# Mutating a minibinder against a DUF3750 domain-containing protein

Target sequence: MKKDDQNYPGLIDKEQYQVFVFVCPGNLPFNFALHPWFVVNNRGSISRWEVLIQKTMSDTSWGHLHRNFFPPFNGIEIISFSRKYTWKGKLLGKIEGDVAKRIAEYIECSPTTYPYRNKYFLSGPNSNTYVQWVLCNFPEFNVVLPWNSFGKNYNTHN

Starting binder sequence: LLEKMSRAELEALLRAVERFVREEVPKQIARAGSPDDLDYYENVERKALRAIELIQKELEKLNQ

Here is the predicted structure of the unmutated complex.
Amino acid sequence: MKKDDQNYPGLIDKEQYQVFVFVCPGNLPFNFALHPWFVVNNRGSISRWEVLIQKTMSDTSWGHLHRNFFPPFNGIEIISFSRKYTWKGKLLGKIEGDVAKRIAEYIECSPTTYPYRNKYFLSGPNSNTYVQWVLCNFPEFNVVLPWNSFGKNYNTHN
Amino acid sequence: LLEKMSRAELEALLRAVERFVREEVPKQIARAGSPDDLDYYENVERKALRAIELIQKELEKLNQ
């Protein structure tokens, strides 16, 4: 993955449906593992979707599943529960158009359909479990979570 | 973070990270296609070994 500074806001096309997958390292000491998240662009309406260790119920949080907990393109906190320093996010891939619209709709329904909103463990289920759960339903989204994305292969049986 | 985990959680986590280091890291190192990839995989290994050390220290605290 590249370390170069990227203009991620410049990727937004306000006339398009877009879904991006970003990654960063996990919170210390789990920085050997990766944390992925989605950024969804619904024709200019931007939202960020991810599973985090933080468990909250609100209009934008459903246990460990969160909408807009962090700014869209920033990594998560380096130290859990300390907002002072965050990792840099890195773009893993994107998809646009009608398929992206369908993926965005699936993500927006995930507060009611994702089965592990209330369970979190560092080896799974976790952020990688959630992102992989979405990706598995859309093979057209040609993004592969890296080898060190702990929890991506968590067996859901559903 | 570790200090908030139970003994059972720490032990399960330790086993998971040890398995990752024993089984998955060598596969990636063996498949490295460039010196940069190898450096990255070895860095991941170093970070995972540090995590094992910290988990073990936390388990030792629970024995006291």
């Amino acid at each position: 993955m590249k370390k170069d500074d990227q203009n991620y806001p410049g990727l937004i096309d306000k006339e398009q449906y877009q879904v991006f997958v970003f990654v960063c390292p996990g919170n210390l000491p789990f920085n050997f593992a990766l944390h992925p998240w989605f950024v969804v662009n619904n024709r200019g309406s931007i939202s960020r979707w991810e599973v985090l260790i933080q468990k909250t119920m609100s209009d934008t949080s459903w246990g460990h599943l969160h909408r807009n907990f962090f700014p869209p393109f920033n990594g998560i906190e380096i130290i859990s529960f300390s907002r002072k320093y965050t990792w840099k996010g890195k773009l893993l891939g994107k998809i646009e158009g009608d398929v992206a619209k369908r993926i965005a709709e699936y993500i927006e329904c995930s507060p009611t359909t994702y089965p592990y909103r209330n369970k979190y463990f560092l080896s799974g289920p976790n952020s990688n479990t959630y992102v992989q759960w979405v990706l598995c339903n859309f093979p057209e989204f040609n993004v592969v979570l890296p080898w060190n994305s702990f929890g991506k292969n968590y067996n859901t049986h559903n | 973070l570790l200090e908030k985990m139970s003994r059972a959680e720490l032990e399960a986590l330790l086993r998971a990270v040890e398995r990752f280091v024993r089984e998955e890291v060598p596969k990636q190192i063996a498949r490295a296609g460039s010196p940069d990839d190898l450096d990255y995989y070895e860095n991941v290994e170093r970070k995972a070994l540090r995590a094992i050390e910290l988990i073990q220290k936390e388990l030792e605290k629970l024995n006291q």

All structures and binding effects here are computed predictions, not measurements.

## Glu9Gln

Problem: Is the Glu9Gln mutant predicted to be affinity-enhancing, affinity-reducing or neutral?

Solution: Neutral. On the binder's first helix, either side chain rests against target Phe121, suggesting that this contact needs no charge. The starting design remains the reference, the best binder so far, on which each mutant is built and against which it is judged.

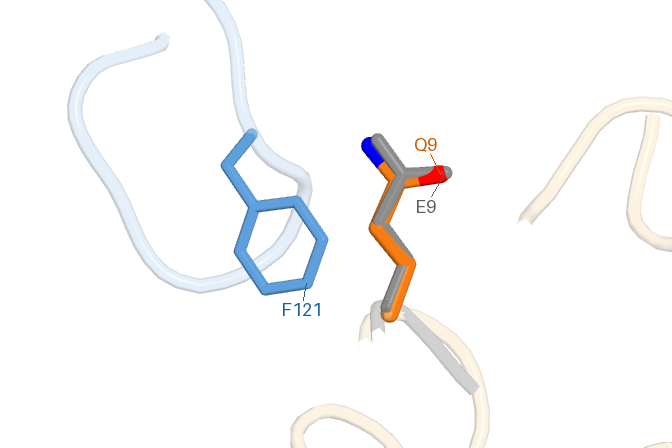
Glu9Gln beside target Phe121, with the old side chain gray, the new one orange and the target blue. The close-ups each come from a single predicted structure, whose polar contacts are dashed; the text goes by what most predictions agree on, which may be fewer bonds.

## Lys4Leu/Gln28Lys/Val44Ile

Problem: Does Lys4Leu/Gln28Lys/Val44Ile make a better binder?

Solution: No, a worse one is predicted. Position 28 still meets target Trp147, position 44 keeps target Phe32 and Trp147, and Leu4 grazes target Phe81 where lysine had no steady partner. These contacts do not explain the loss.

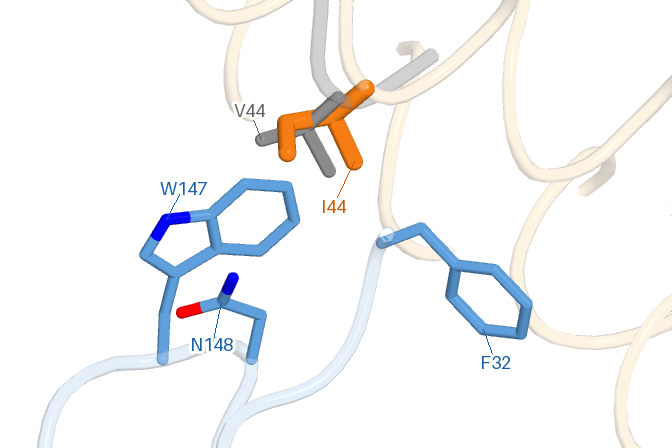
Val44Ile with target Phe32, Trp147 and Asn148.

## Val25Leu/Leu54Ile

Problem: Does Val25Leu/Leu54Ile do anything to binding at all?

Solution: Yes, it greatly weakens predicted binding, leaving no reliable pose. In the reference, Val25 meets target Trp147 and Leu54 meets target Pro29. Both replacements are still hydrophobic, so shape may matter at one site or both.

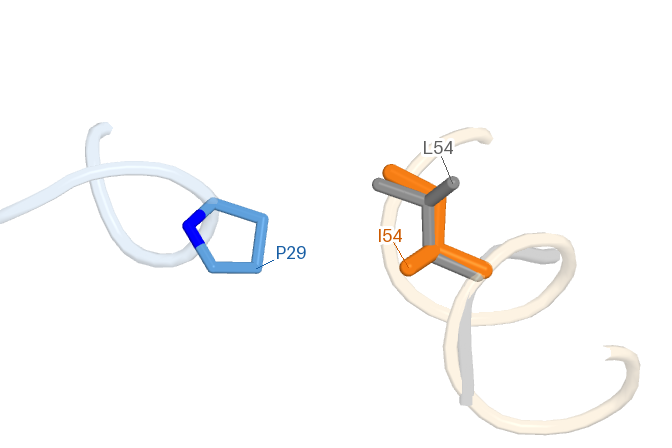
Leu54Ile overlaid on the reference pose near target Pro29.

## Val25Lys

Problem: How would you classify Val25Lys: enhancing, reducing or neutral?

Solution: Strongly affinity-reducing in the prediction, with the binder's placement uncertain. A long, charged lysine probably fits poorly where compact valine lies against target Trp147.

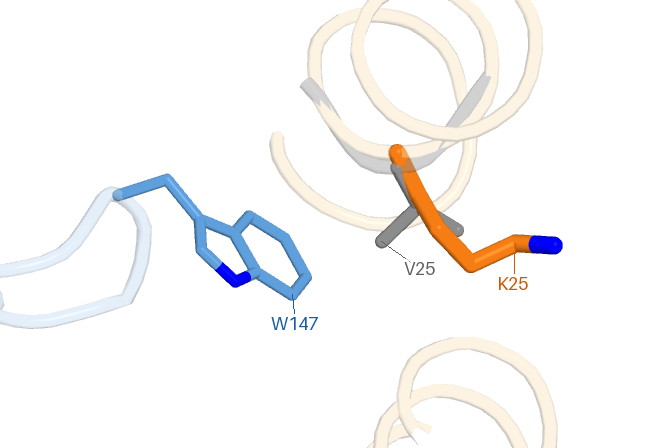
Val25Lys overlaid on the reference pose near target Trp147.

## Leu13Ala/Glu24Lys

Problem: Does Leu13Ala/Glu24Lys improve the binder?

Solution: Yes, predicted binding improves, and this becomes the reference. Leu13 lay against target Phe30 and Leu122, whereas alanine only brushes Leu122. Position 24 grazes target Trp147 with either charge. The binder shifts: Ala51 replaces Leu54 against target Pro29, and Glu9 loosens from target Phe121. A smaller residue 13 may let the helices resettle, but neither mutation is tested alone.

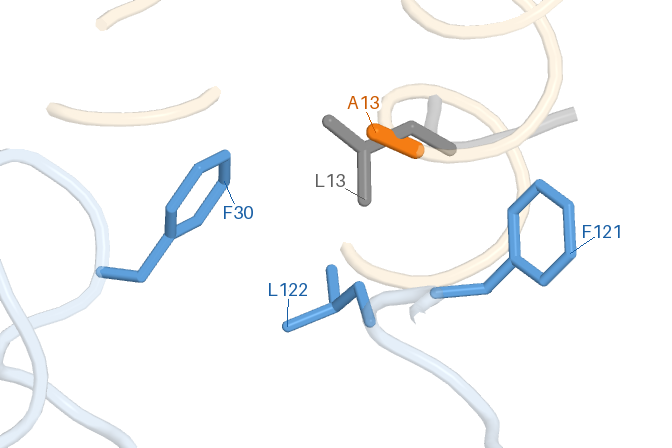
Leu13Ala with target Phe30, Phe121 and Leu122.

## Glu9Ser/Tyr40Gly

Problem: Does Glu9Ser/Tyr40Gly affect binding?

Solution: Yes, computed binding is far weaker, and no dependable pose emerges. Glu9 only skimmed target Phe121, but Tyr40 hydrogen-bonded to target Asn148. Glycine removes that side chain and may destabilize the second helix, though the serine could also contribute.

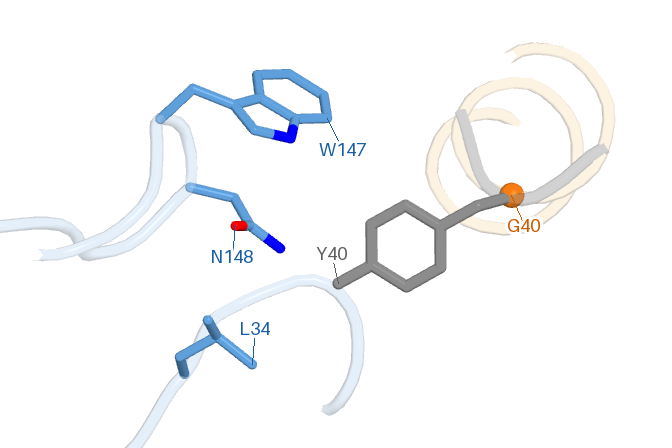
Tyr40Gly overlaid on the reference pose near target Leu34, Trp147 and Asn148.

## Val17Ser/Phe20Leu/Leu54Ala

Problem: Is Val17Ser/Phe20Leu/Leu54Ala enhancing, reducing or neutral?

Solution: It reduces predicted affinity. Phe20 nestled among target Phe32, Trp147, Asn148 and Phe150; in a shifted pose, Leu20 meets target Trp87 instead. Ser17 trades packing against target Phe32 for a hydrogen bond to target Asn31, and Ala54 loses a faint contact with target Pro29. The new bond apparently cannot repay the lost packing.

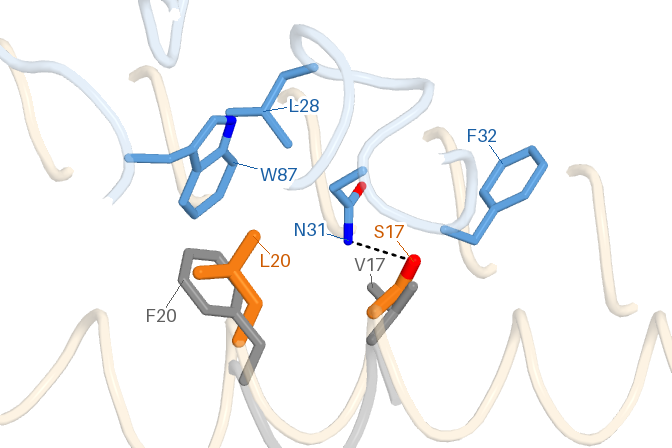
Phe20Leu and Val17Ser with target Leu28, Asn31, Phe32 and Trp87, the reference overlaid on the mutant's pose.

## Ala16Leu/Phe20Pro

Problem: Is Ala16Leu/Phe20Pro a better binder?

Solution: No, it is predicted to be far worse, without a settled pose. Proline removes the ring that meets the target's aromatic cluster and probably disrupts the first helix. Leucine may also crowd target Leu122 and Ser123, which Ala16 lightly touched.

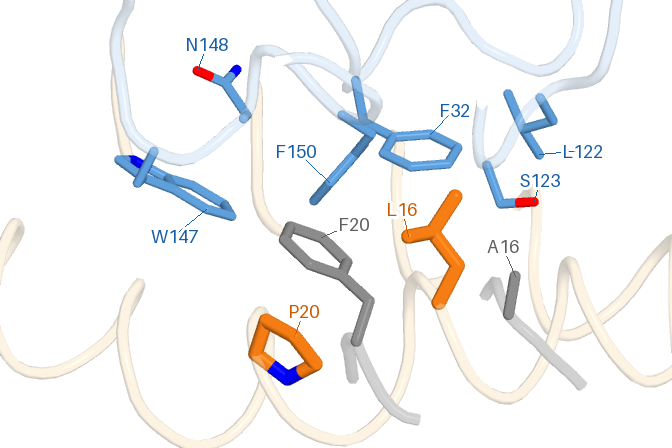
Phe20Pro and Ala16Leu with target Phe32, Leu122, Ser123, Trp147, Asn148 and Phe150.

## Val44Trp

Problem: Does Val44Trp change binding at all?

Solution: Yes, modelled binding falls sharply, and the binder cannot be placed reliably. Val44, on the second helix, fits against target Phe32 and Trp147, where tryptophan's double ring is probably too bulky.

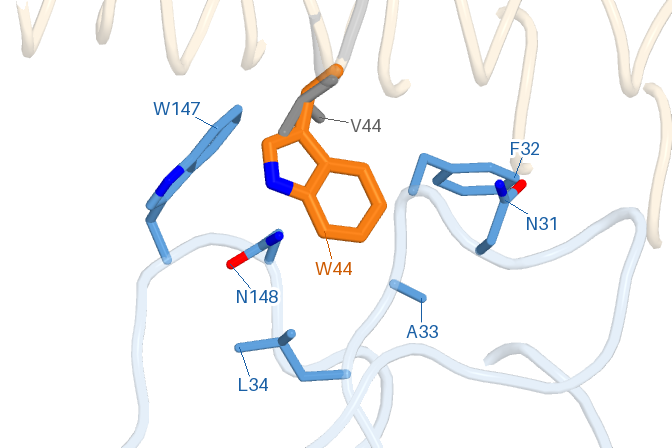
Val44Trp overlaid on the reference pose near target residues including Phe32 and Trp147.

## Ile55Tyr

Problem: Does Ile55Tyr count as enhancing, reducing or neutral?

Solution: Strongly reducing, by prediction, with no trustworthy pose. Ile55 only grazed target Phe30, so lost contact explains little. A large, hydroxyl-bearing ring may crowd the interface or the binder's own helices.

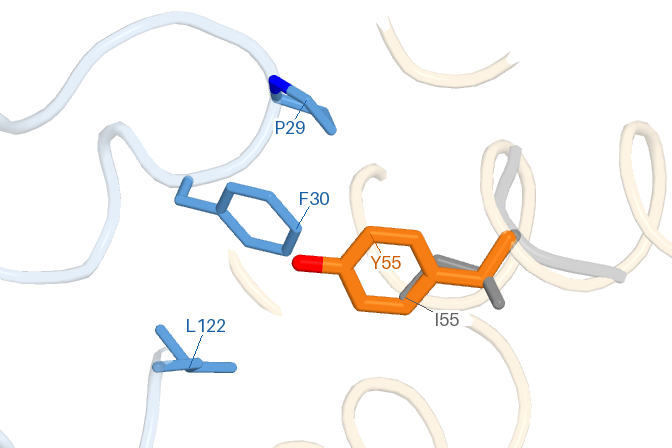
Ile55Tyr overlaid on the reference pose near target Pro29, Phe30 and Leu122.

## Gln28Val/Tyr40Gln/Ala48Met

Problem: Does Gln28Val/Tyr40Gln/Ala48Met make a better binder?

Solution: No, a far worse one is predicted, and its pose is uncertain. The original residues met target Trp147, Asn148 and Phe32, respectively. Valine is a weaker helix former, glutamine may miss tyrosine's hydrogen bond, and methionine may overfill alanine's space, but their effects cannot be separated.

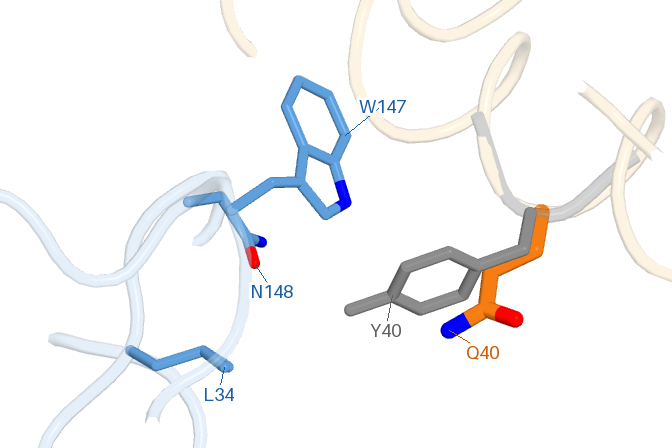
Tyr40Gln overlaid on the reference pose near target Leu34, Trp147 and Asn148.

## Val44Ile

Problem: Does Val44Ile alone do anything to binding?

Solution: Yes, it greatly strengthens predicted binding and joins the reference. The pose shifts, while residue 44 keeps target Phe32 and Trp147. One extra carbon plausibly fills space between these rings without tryptophan's bulk. The earlier triple mutant containing Ile44 may have suffered from its other mutations or its different background.

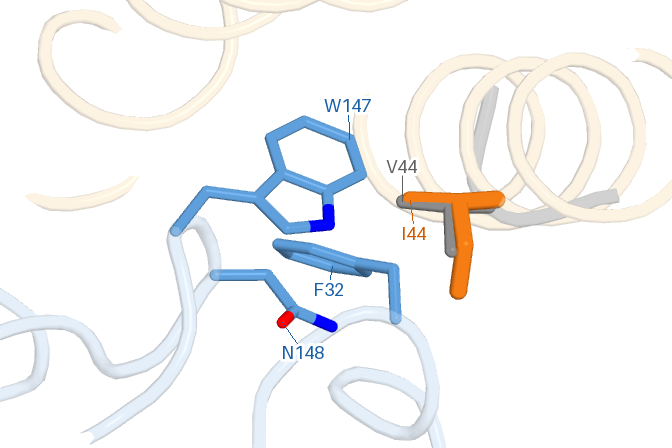
Val44Ile beside target Phe32, Trp147 and Asn148.

## Lys4Leu

Problem: How would you classify Lys4Leu alone?

Solution: It sharply reduces computed affinity, leaving no convincing pose. In this reference, Lys4 in the binder's opening loop lies against target Phe81. Branched leucine may be unable to follow that ring as a long, flexible chain can.

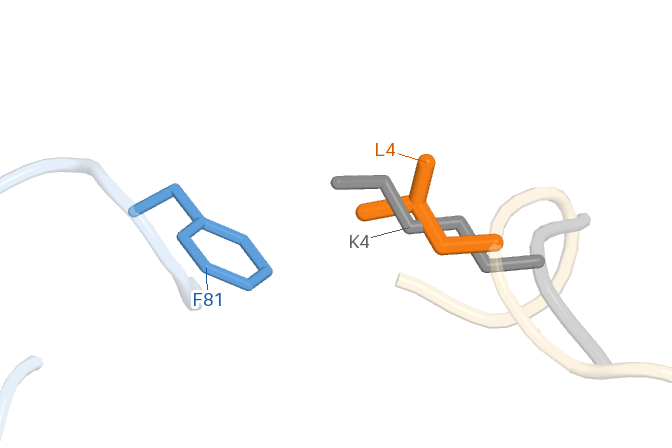
Lys4Leu beside target Phe81.

## Gln28Lys

Problem: Does Gln28Lys alone improve the binder?

Solution: No, predicted binding is about the same, so the reference stands. Both side chains lean on target Trp147, probably through their methylene groups. Binder Lys24 also settles against that ring, without evident benefit.

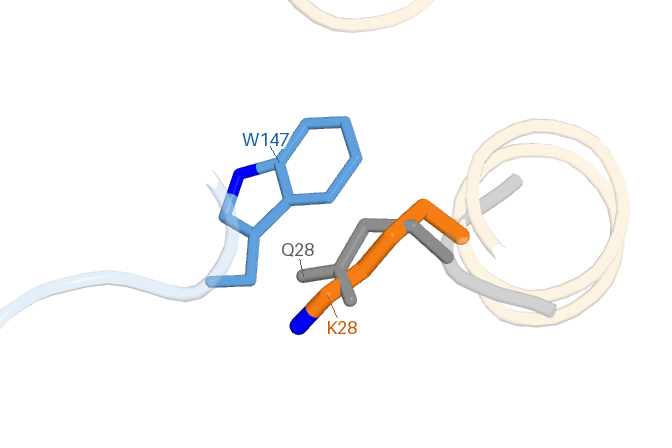
Gln28Lys beside target Trp147.

## Glu9Gln/Ala12Ser/Gln28Lys

Problem: Does Glu9Gln/Ala12Ser/Gln28Lys have any effect on binding?

Solution: Yes, it strengthens predicted binding, and all three mutations enter the reference. Where Glu9 skimmed target Phe121, Gln9 packs against it and hydrogen-bonds to the backbone of target Tyr120. Ala12 had no steady partner, but Ser12 meets Phe121 and hydrogen-bonds to target Ser123. Lys28 keeps target Trp147. Binder Met5 and Ala13 gain packing against target Phe30, and Ala13 against target Leu122.

Glu9Gln and Gln28Lys were each neutral alone, the former in the starting design. That points to Ser12 or to cooperation among the mutations, although Ser12 is never tested by itself.

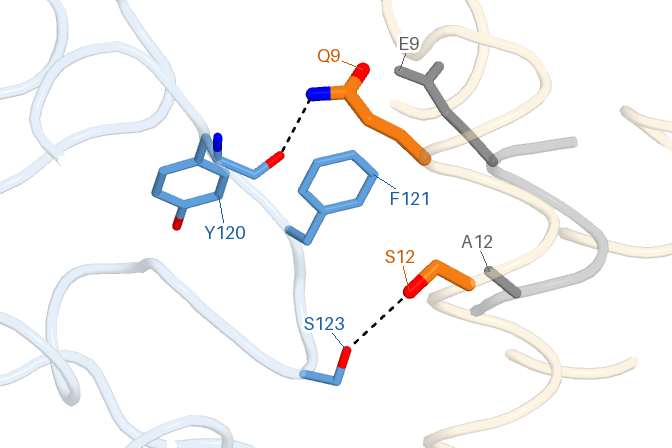
Glu9Gln and Ala12Ser with target Tyr120, Phe121 and Ser123.

## Lys4Met/Glu18Gln

Problem: Is Lys4Met/Glu18Gln enhancing, reducing or neutral?

Solution: Neutral in the prediction, so neither mutation is kept. Methionine preserves lysine's contact with target Phe81, while position 18 has no steady target partner before or after.

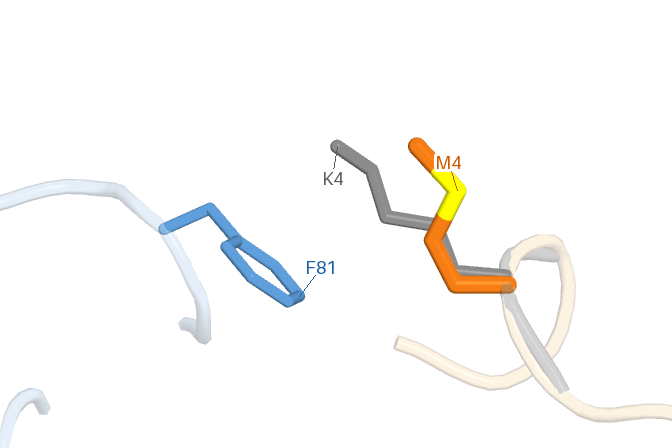
Lys4Met beside target Phe81.

## Ala8Glu

Problem: Does Ala8Glu make a better binder?

Solution: No, modelled binding is much the same, and the reference stays. Glutamate lies against target Phe121, which alanine only brushed, but binder Ala13 loses target Phe30. The two changes may offset each other.

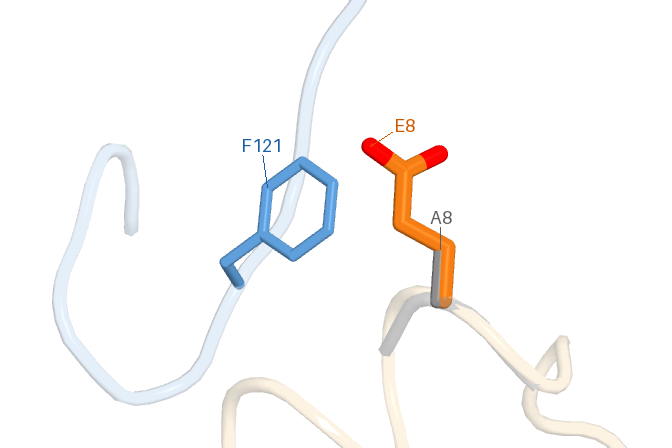
Ala8Glu beside target Phe121.

## Lys4Met

Problem: Does Lys4Met alone do anything to binding?

Solution: Not really; it is predicted to be neutral and is not kept. Met4 retains target Phe81, though binder Ala13 loses target Phe30. Since methionine is tolerated and leucine is not, an unbranched chain seems to matter more here than charge.

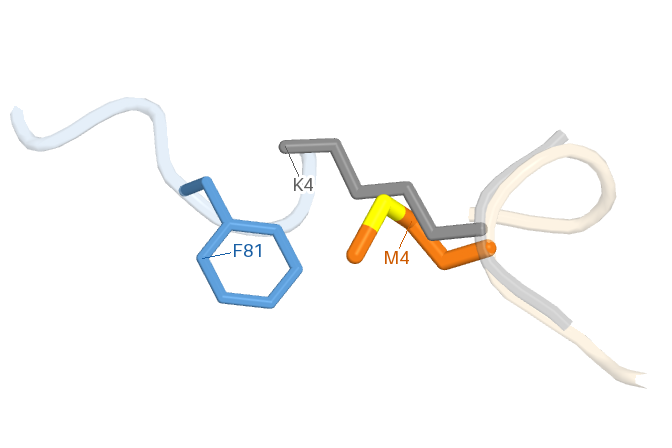
Lys4Met with target Phe81.

## What the target wants from a binder

The best design carries Glu9Gln/Ala12Ser/Leu13Ala/Glu24Lys/Gln28Lys/Val44Ile. It is predicted to bind far better than the start, with a confidently modelled interface.

Final binder sequence: LLEKMSRAQLESALRAVERFVREKVPKKIARAGSPDDLDYYENIERKALRAIELIQKELEKLNQ

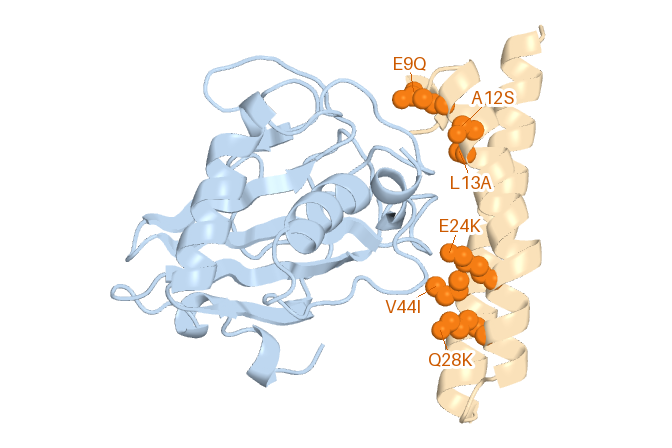
The final complex, with the target pale blue, the binder pale orange and the mutated side chains as orange spheres.

The predictions favor closely fitted hydrophobic side chains against the target's loop residues Phe32 and Trp147. Binder Phe20 and Ile44 reach both rings, supported by compact Val17, Val25, Ala48 and Ala51 and aromatic Tyr41. Isoleucine at 44 is the clearest single gain, while position 28 accepts glutamine or lysine.

Along target Tyr120 to Ser123, they favor hydrogen-bonding Gln9 and Ser12 beside a small Ala13, although these gains all come in combinations. Against target Phe81, they favor a long, unbranched residue 4.

They disfavor large rings at binder positions 44 and 55, lysine at 25 and leucine at 4. Every mutant replacing Phe20, Tyr40 or Leu54 also fares worse, always alongside other mutations, so keeping those residues is the cautious choice.